Scientist: The target is an anti-sigma regulatory factor, a Ser/Thr protein kinase from Dyadobacter, possibly just one domain of it.

Target sequence: MEQDRIRIHFTSNREEIPGIINTCLEHVVQRTKTSPSSPDTFSKVKWVITELLTNAVKHSGTGYCTLIIKVDNDTLTIEKQDEGNPLSLREQATGNVFRWPIESLSGKLEFQIYHNGIDSLFVTSEHSNCAKFHIEELEGVEMPGLLIDTSEHFGLLIMTKASDEFYYEYDPATKVNRFVSLFNLKNH

Starting minibinder sequence: MSESNLRLALIVVVHLFFFLELFGKDYSDEELKEIIRDLLRIFVPEDHEDFEEMVEYIFEELKQ

The two are predicted to dock like this:
């Protein structure tokens, strides 16, 4: 089980990104029973890895991150770990900023971060150290006031839409951020 | 093209512009259209009536 993972140390140098993507995709192909000709899944995996690494280049405060790729019982897990600033998200409706770990969480926190006119990105936090992302499809047309939001918001939307599950966890003891994408490979 | 799909196409143009700058690669027209299709199909079914119009719009904007 643990022999089915690779760890890649990324120095936040953009020139490393294409090689890292290729290494990760080769690992996935070698460790899955799914044919490389399942292009929808591999296209999604490629975009998730690309978005995670691009985010590291844009926002690296430490100069590195670790990418972990694991295939276990037809579940693909793509995880980025870094020691940068914890997650900070703005609620679209109010402009309020929430910073992880969430102080004094007394239940479930849920709010909309962004939408692109088709899909709306939401985050939920049931524990002070975690954030789960999900999408609700918009019906009808309504342009948000944040149309030209940061590419980071659209990157989060890409990863959430592409993944079967996408979530964040902060470890206060080690001060490590974890972003995790899950794919169920035996699914259709 | 619907208003929502035009908005999405514009967002994709901006996003891919940054990614193409990041990688610094020369892509053939066919390669660039495939990159566009790979990202766009995450959000829009390939059989949607606007899909190919969106691909062409994004492609023309990126070739500027």
């Amino acid at each position: 089980m643990e022999q089915d993972r690779i760890r890649i140390h990324f120095t936040s140098n953009r020139e490393e990104i294409p090689g890292i993507i290729n290494t990760c995709l080769e690992h996935v192909v070698q460790r899955t029973k799914t044919s490389p000709s399942s292009p929808d899944t591999f296209s999604k995996v490629k975009w998730v890895i690309t978005e995670l690494l691009t985010n590291a280049v844009k926002h690296s405060g430490t100069g590195y991150c670790t990418l972990i790729i694991k295939v276990d019982n037809d579940t693909l897990t793509i995880e980025k770990q870094d020691e940068g600033n914890p997650l900070s998200l703005r609620e679209q409706a109010t402009g309020n900023v929430f910073r992880w770990p969430i102080e004094s969480l007394s239940g479930k926190l849920e709010f909309q971060i962004y939408h692109n006119g088709i899909d709306s990105l939401f985050v939920t936090s049931e524990h002070s150290n975690c954030a789960k992302f999900h999408i609700e499809e918009l019906e009808g047309v309504e342009m948000p006031g944040l149309l030209i939001d940061t590419s980071e918001h659209f990157g989060l939307l890409i990863m959430t839409k592409a993944s079967d599950e996408f979530y964040y966890e902060y470890d206060p003891a080690t001060k490590v951020n974890r972003f995790v994408s899950l794919f169920n490979l035996k699914n259709h | 093209m619907s208003e929502s799909n035009l908005r999405l196409a514009l967002i994709v143009v901006v996003h891919l512009f940054f990614f193409l700058e990041l990688f610094g690669k020369d892509y053939s027209d066919e390669e660039l259209k495939e990159i566009i299709r790979d990202l766009l199909r995450i959000f829009v079914p390939e059989d949607h009536e606007d899909f190919e119009e969106m691909v062409e719009y994004i492609f023309e904007e990126l070739k500027q």

Colleague: All the structures and binding effects we discuss are computed predictions, not laboratory measurements.

Scientist: Binder E3, in the first helix, has no steady contact with the target. Does E3F improve binding?

Colleague: No, it's predicted to be roughly neutral. The phenylalanine finds no lasting partner either, so its ring seems to go unused. The starting design remains our template, the best so far against which each variant is compared.

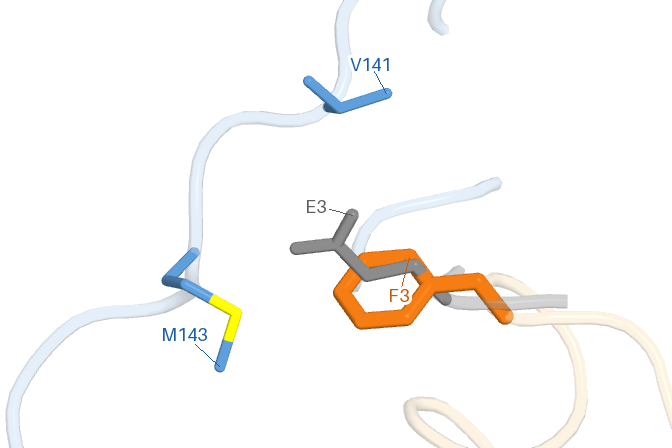
Close-up of E3F with target V141 and M143, showing the old side chain in gray, the new one in orange and target residues in blue. Only one of the repeated predictions is pictured each time, with dashes for its possible hydrogen bonds; the text counts only contacts that most of the models share.

Scientist: L39, in the binder's second helix, rests against target W47 and I158. Can you tell me how binding shifts, if at all, with L39W?

Colleague: The prediction shifts sharply downward, and the binder no longer has a reliable placement. Tryptophan is still hydrophobic, but probably too bulky for the space leucine fills.

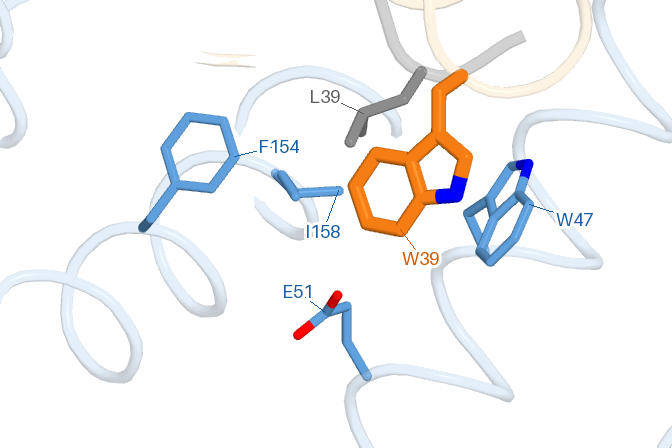
Close-up of L39W with target W47, E51, F154 and I158.

Scientist: Binder I11 touches target N116, L147 and F154, while H15 hydrogen-bonds to target E51 and lies against F154 and I158. How would I11V+H15T+L39W change the interaction?

Colleague: It would be expected to weaken it greatly, again with no dependable binding geometry. L39W does that by itself, so we learn little about the two smaller side chains.

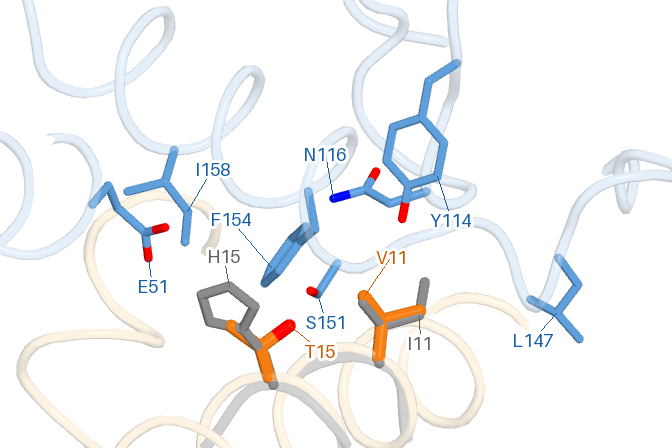
Close-up of I11V and H15T, laid onto the template's pose, with target E51, N116, L147, F154 and I158.

Scientist: F23, in the binder's first helix, contacts target I17, P18 and T50. Does F23M improve binding?

Colleague: Yes, in the prediction, and this variant becomes the template. Methionine keeps only the P18 contact, while neighboring binder L22 picks up target I17. A flexible chain may fit this edge more comfortably than a rigid ring, though the contacts alone don't explain the gain.

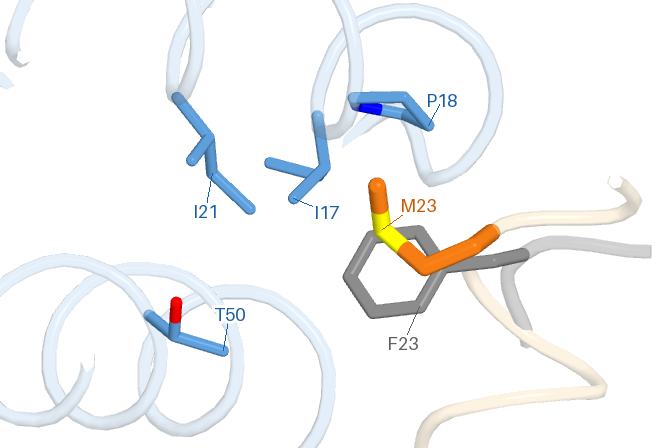
Close-up of F23M with target I17, P18, I21 and T50.

Scientist: In this template, binder R7 touches target M143, I11 meets L146, T150 and F154, and L39 still sits on W47 and I158. How does binding shift with R7M+I11M+L39R?

Colleague: Steeply downward, as modelled. M7 only grazes the target, M11 keeps just F154, and R39 keeps just W47. Binder V12 also loses target F154, and L16 and F19 lose W47. Putting a charge into hydrophobic packing at 39 is a plausible cause, but the three mutations can't be separated.

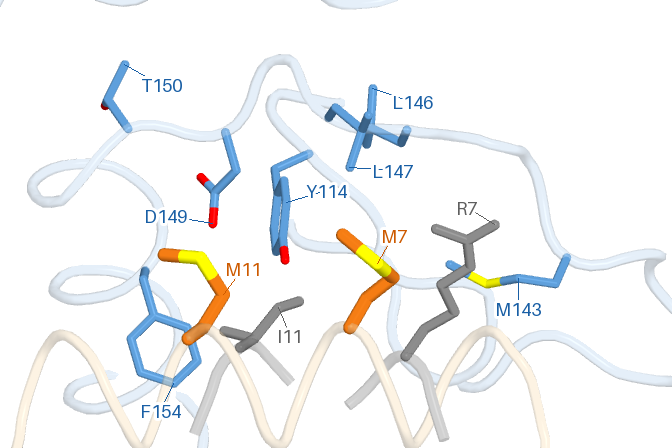
Close-up of R7M and I11M with target M143, L146, T150 and F154.

Scientist: F43, in the binder's second helix, nestles against target F154, L157, I158 and K161. How would F43R change the interaction?

Colleague: It's predicted to weaken it severely. Arginine forms salt bridges with target D119 and E137, but gives up F154, L157 and I158 and brings its positive charge close to K161. Exposed charge pairs probably can't repay the loss of a ring on that hydrophobic patch.

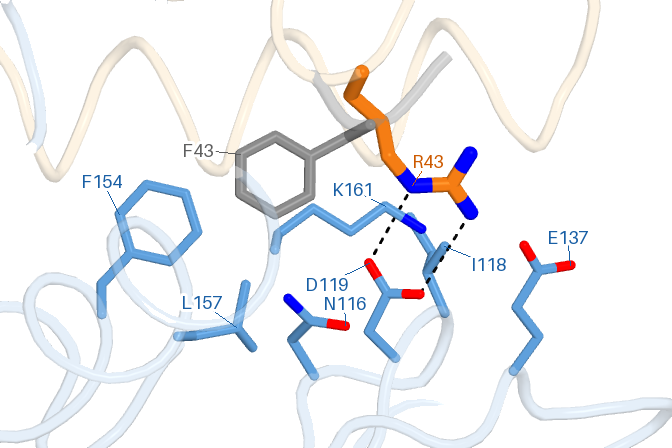
Close-up of F43R with target D119, E137, F154, L157 and K161.

Scientist: L16, in the binder's first helix, leans on target W47. Does L16Y improve binding?

Colleague: No, it makes predicted binding much worse. Tyrosine has no steady target contact, binder L8 and V12 lose target F154, and L39 loses I158. Binder D38 gains hydrogen bonds, but the larger, polar-tipped ring seems to unsettle the central packing.

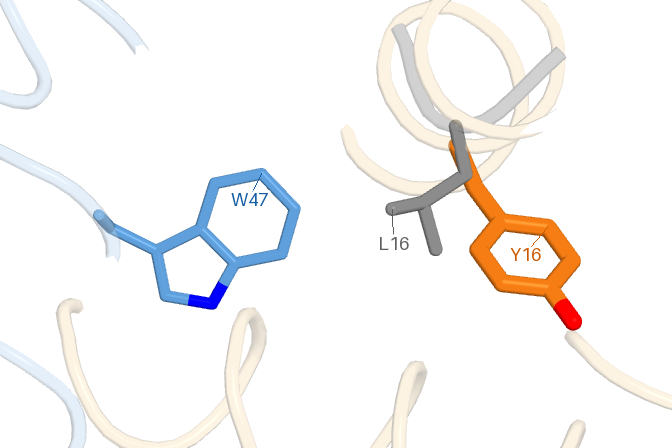
Close-up of L16Y with target W47.

Scientist: Binder H15 bonds to target E51 and touches F154 and I158, F18 has no steady contact, and E21 just brushes target R14. Does binding shift with H15Y+F18G+E21K?

Colleague: It doesn't shift appreciably in the model. Y15 preserves histidine's contacts and adds target W47 and S151, while G18 and K21 have no lasting partners. Tyrosine appears able to do histidine's job, although opposing effects could be cancelling.

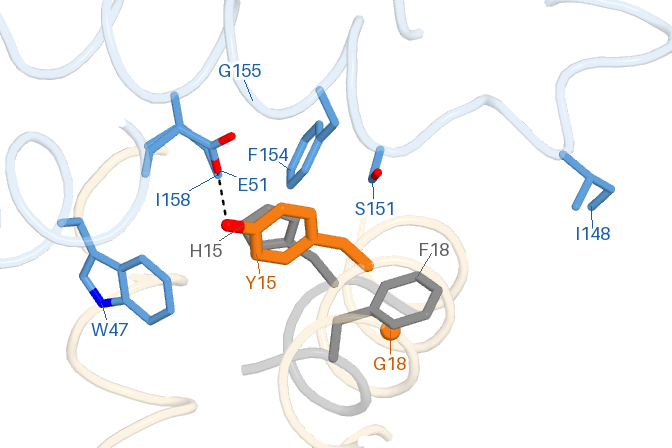
Close-up of H15Y and F18G with target W47, E51, S151, F154 and I158.

Scientist: Binder S4 touches target I118, I11 lies on L146, T150 and F154, and L16 on W47. What would S4E+I11V+L16P do to the interaction?

Colleague: It would weaken it considerably, by prediction. The binder moves, E4 and P16 lack steady contacts, and V11 meets target N116 and M143 instead. Proline is a natural suspect because it disrupts a helix's backbone hydrogen bonding, but it isn't tested alone.

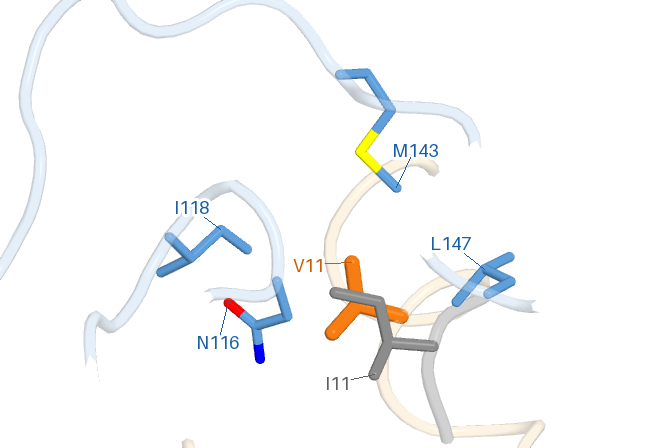
Close-up of I11V, with the old binder laid onto the new pose, showing target N116, I118, M143 and L147.

Scientist: Besides I11, the binder's first helix has F19 on target W47 and T50, and L22 on R14 and I17. Does I11S+F19W+L22I improve binding?

Colleague: No, the computed result is about level. S11 hydrogen-bonds to target D149 and still touches F154, W19 keeps both partners, and I22 adds T54 to leucine's contacts. Binder E21 also gains a salt bridge with target R14. These positions seem adaptable, at least in this combination.

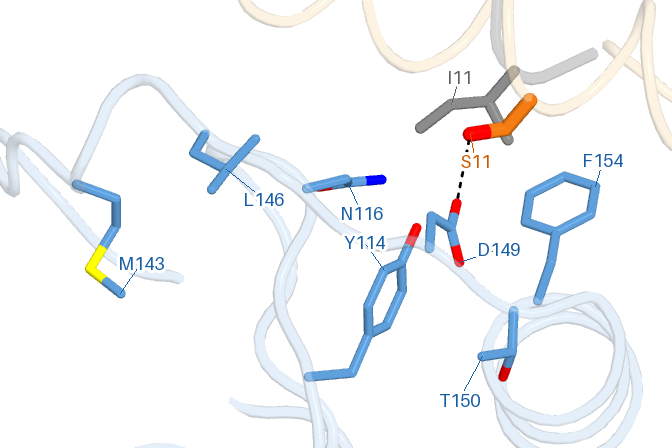
Close-up of I11S with target L146, D149, T150 and F154.

Scientist: Back to binder H15, with its bond to target E51 and its contacts with F154 and I158. How does binding shift with H15Y alone?

Colleague: It isn't predicted to shift much. Tyrosine keeps all three partners and also reaches target W47. Either ring can offer a hydrogen bond beside a hydrophobic surface, which may be why they are interchangeable here. The template keeps histidine.

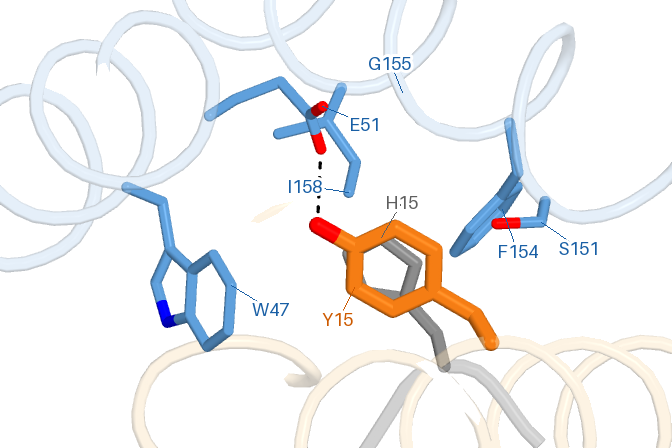
Close-up of H15Y with target W47, E51, F154 and I158.

Scientist: Binder F19 covers target W47 and T50. How would F19I change the interaction?

Colleague: It likely wouldn't change it, going by the prediction. Isoleucine holds on to W47 and trades T50 for T54. Taken with the tryptophan variant, that suggests this spot accepts hydrophobic side chains of quite different shapes.

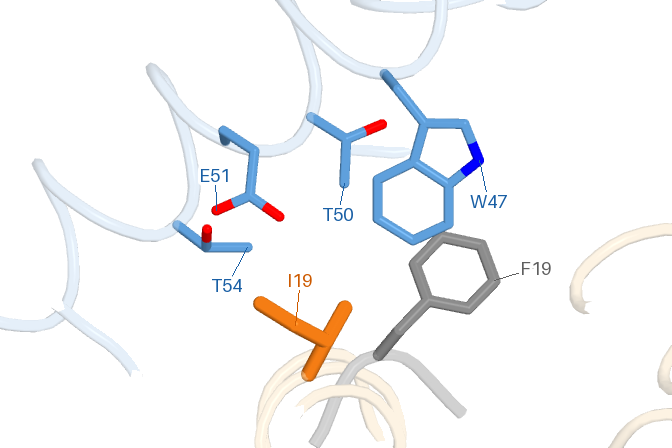
Close-up of F19I with target W47, T50, E51 and T54.

Scientist: F18, in the binder's first helix, has no steady target partner. Does F18A improve binding?

Colleague: Yes, it's predicted to, so the template now carries F23M+F18A. Alanine makes no steady contact either. Binder F19 gains target T54, and L22 swaps its packing against R14 and I17 for V57 and a backbone hydrogen bond to R14. Those changes also occur with the neutral H15Y, so they don't explain the gain. Alanine may shed unused bulk while favoring the helix, which the earlier glycine would not.

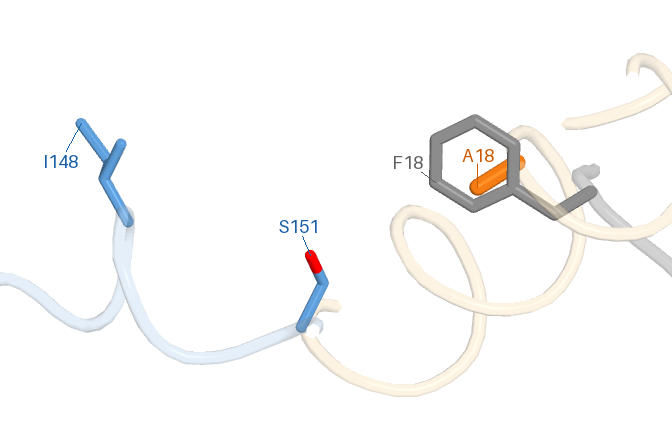
Close-up of F18A with target I148 and S151.

Scientist: I42, in the binder's second helix, fits against target K44, W47, K161 and A162. Which way, if any, does binding shift with I42Q?

Colleague: Far downward, in the model. Glutamine only skims those residues and target I158. The site probably wants a nonpolar group: even the lysines offer greasy carbon chains below their charged tips, and an amide suits those poorly.

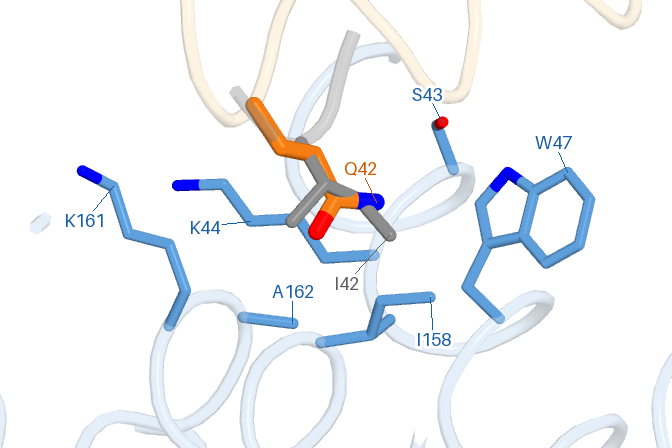
Close-up of I42Q with target K44, W47, I158, K161 and A162.

Scientist: Binder L39 still bridges target W47 and I158. How would L39D change the interaction?

Colleague: We'd expect it to weaken it drastically. Aspartate forms a salt bridge with target K46 and a hydrogen bond with W47, but loses I158. The binder changes position, and its L16 and F19 come off W47. With the other substitutions at 39, this suggests the site needs both leucine's size and its nonpolar character.

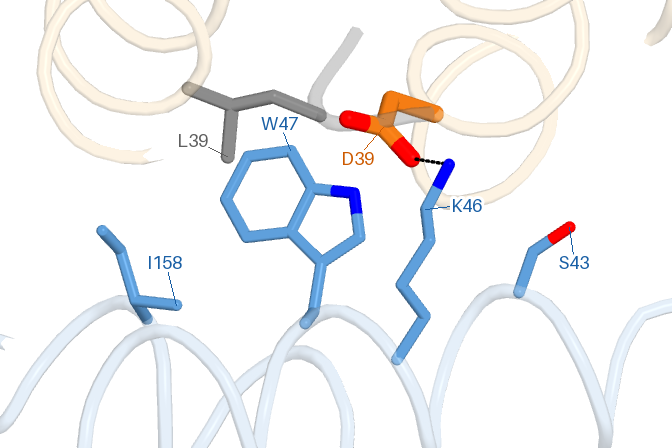
Close-up of L39D with target S43, K46, W47 and I158.

Scientist: Binder F43 remains on target F154, L157, I158 and K161. Does F43Q improve binding?

Colleague: No, it makes predicted binding plainly worse. Glutamine hydrogen-bonds to target N116 and D119, but keeps only L157 of the ring's partners. As with arginine, polar bonds seem a poor exchange for covering the patch. The milder setback may reflect having no positive charge beside K161.

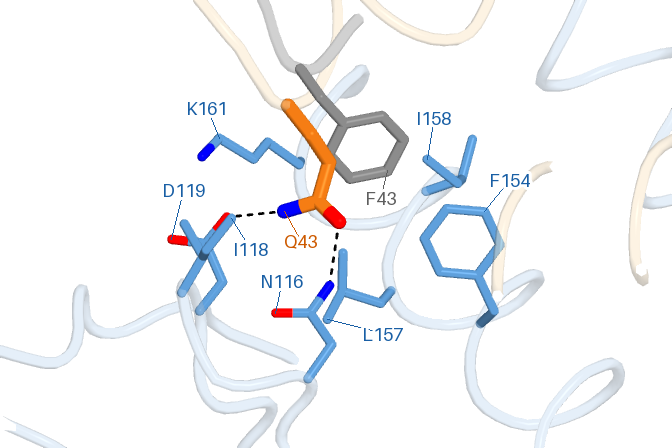
Close-up of F43Q with target N116, D119, F154, L157, I158 and K161.

Scientist: Binder L16 touches target W47 in the current template too. How does binding shift with L16Y now that F18A is present?

Colleague: The prediction again shifts far downward. Tyrosine finds no steady partner, and binder V12 again loses target F154. Binder R7 gains hydrogen bonds to the target backbone at G117 and V141, evidently not enough to compensate. The repeat suggests a poor fit for tyrosine whichever residue is at 18.

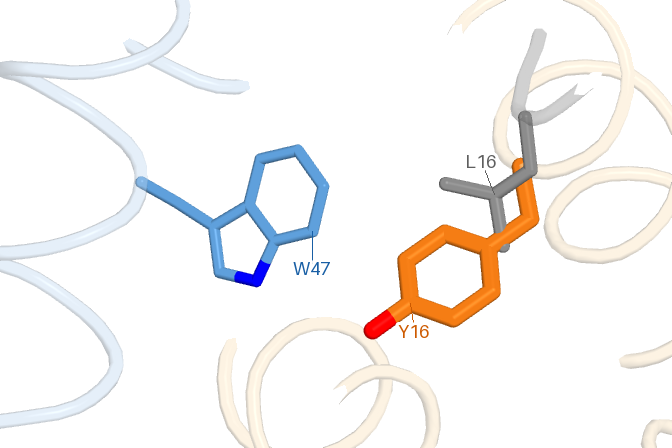
Close-up of L16Y with target W47.

Scientist: Binder V12 touches target F154, I42 meets K44, W47, K161 and A162, and E46, in a loop, has no steady contact. How would V12L+I42V+E46S change the interaction?

Colleague: It's predicted to strengthen it, and all three mutations are kept. L12 stays on F154, V42 retains every partner but W47, and S46 hydrogen-bonds to target D40, including through the backbone. Serine may remove repulsion between two acids, leucine may fill space better, and valine keeps 42 nonpolar, but no single mutation can take the credit.

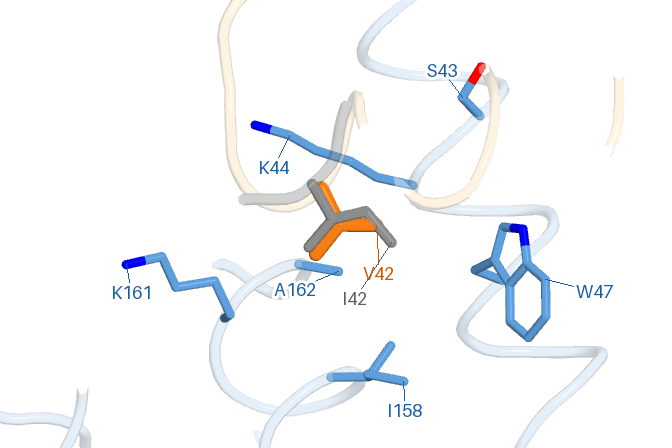
Close-up of I42V with target K44, W47, K161 and A162.

Scientist: Which design is best overall?

Colleague: That last one, with V12L+F18A+F23M+I42V+E46S relative to the start. Its predicted binding is far better than the starting design's, and its interface is modelled with confidence.

Final sequence: MSESNLRLALILVVHLFAFLELMGKDYSDEELKEIIRDLLRVFVPSDHEDFEEMVEYIFEELKQ

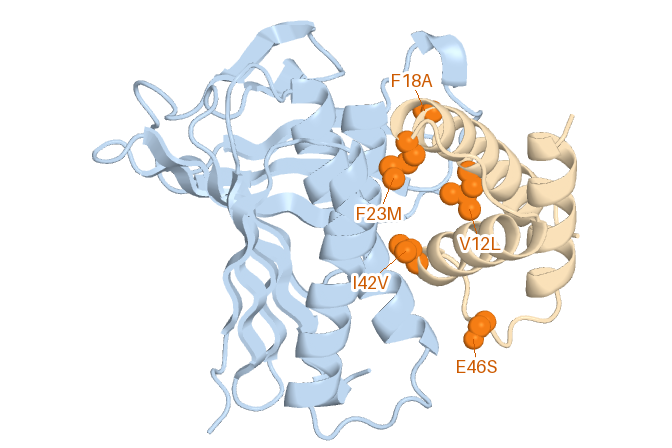
The whole final complex, with the target pale blue, the binder pale orange and the side chains that differ from the start as orange spheres.

Scientist: So what does this target want from a binder?

Colleague: The predictions favor a closely fitted hydrophobic center over target W47, F154, L157, I158 and the neighboring K161 and A162. On the binder, that means leucine at 16 and 39, phenylalanine at 43, and a compact nonpolar residue such as valine or isoleucine at 42. Position 15 takes histidine or tyrosine, a ring that can also bond to target E51, and 19 accepts varied hydrophobic shapes.

Around that center, the predictions prefer methionine at binder position 23 and alanine at 18. Leucine at 12 and serine at 46 are supported only together with valine at 42. In the final model, binder D38 and R41 add salt bridges to target K46 and D40, though neither is tested by mutation.

What to avoid is extra bulk at binder positions 16 and 39, probably proline within the first helix, and polar or charged side chains at 39, 42 and 43. At those three positions, predicted binding falls even when the replacement makes new hydrogen bonds or salt bridges.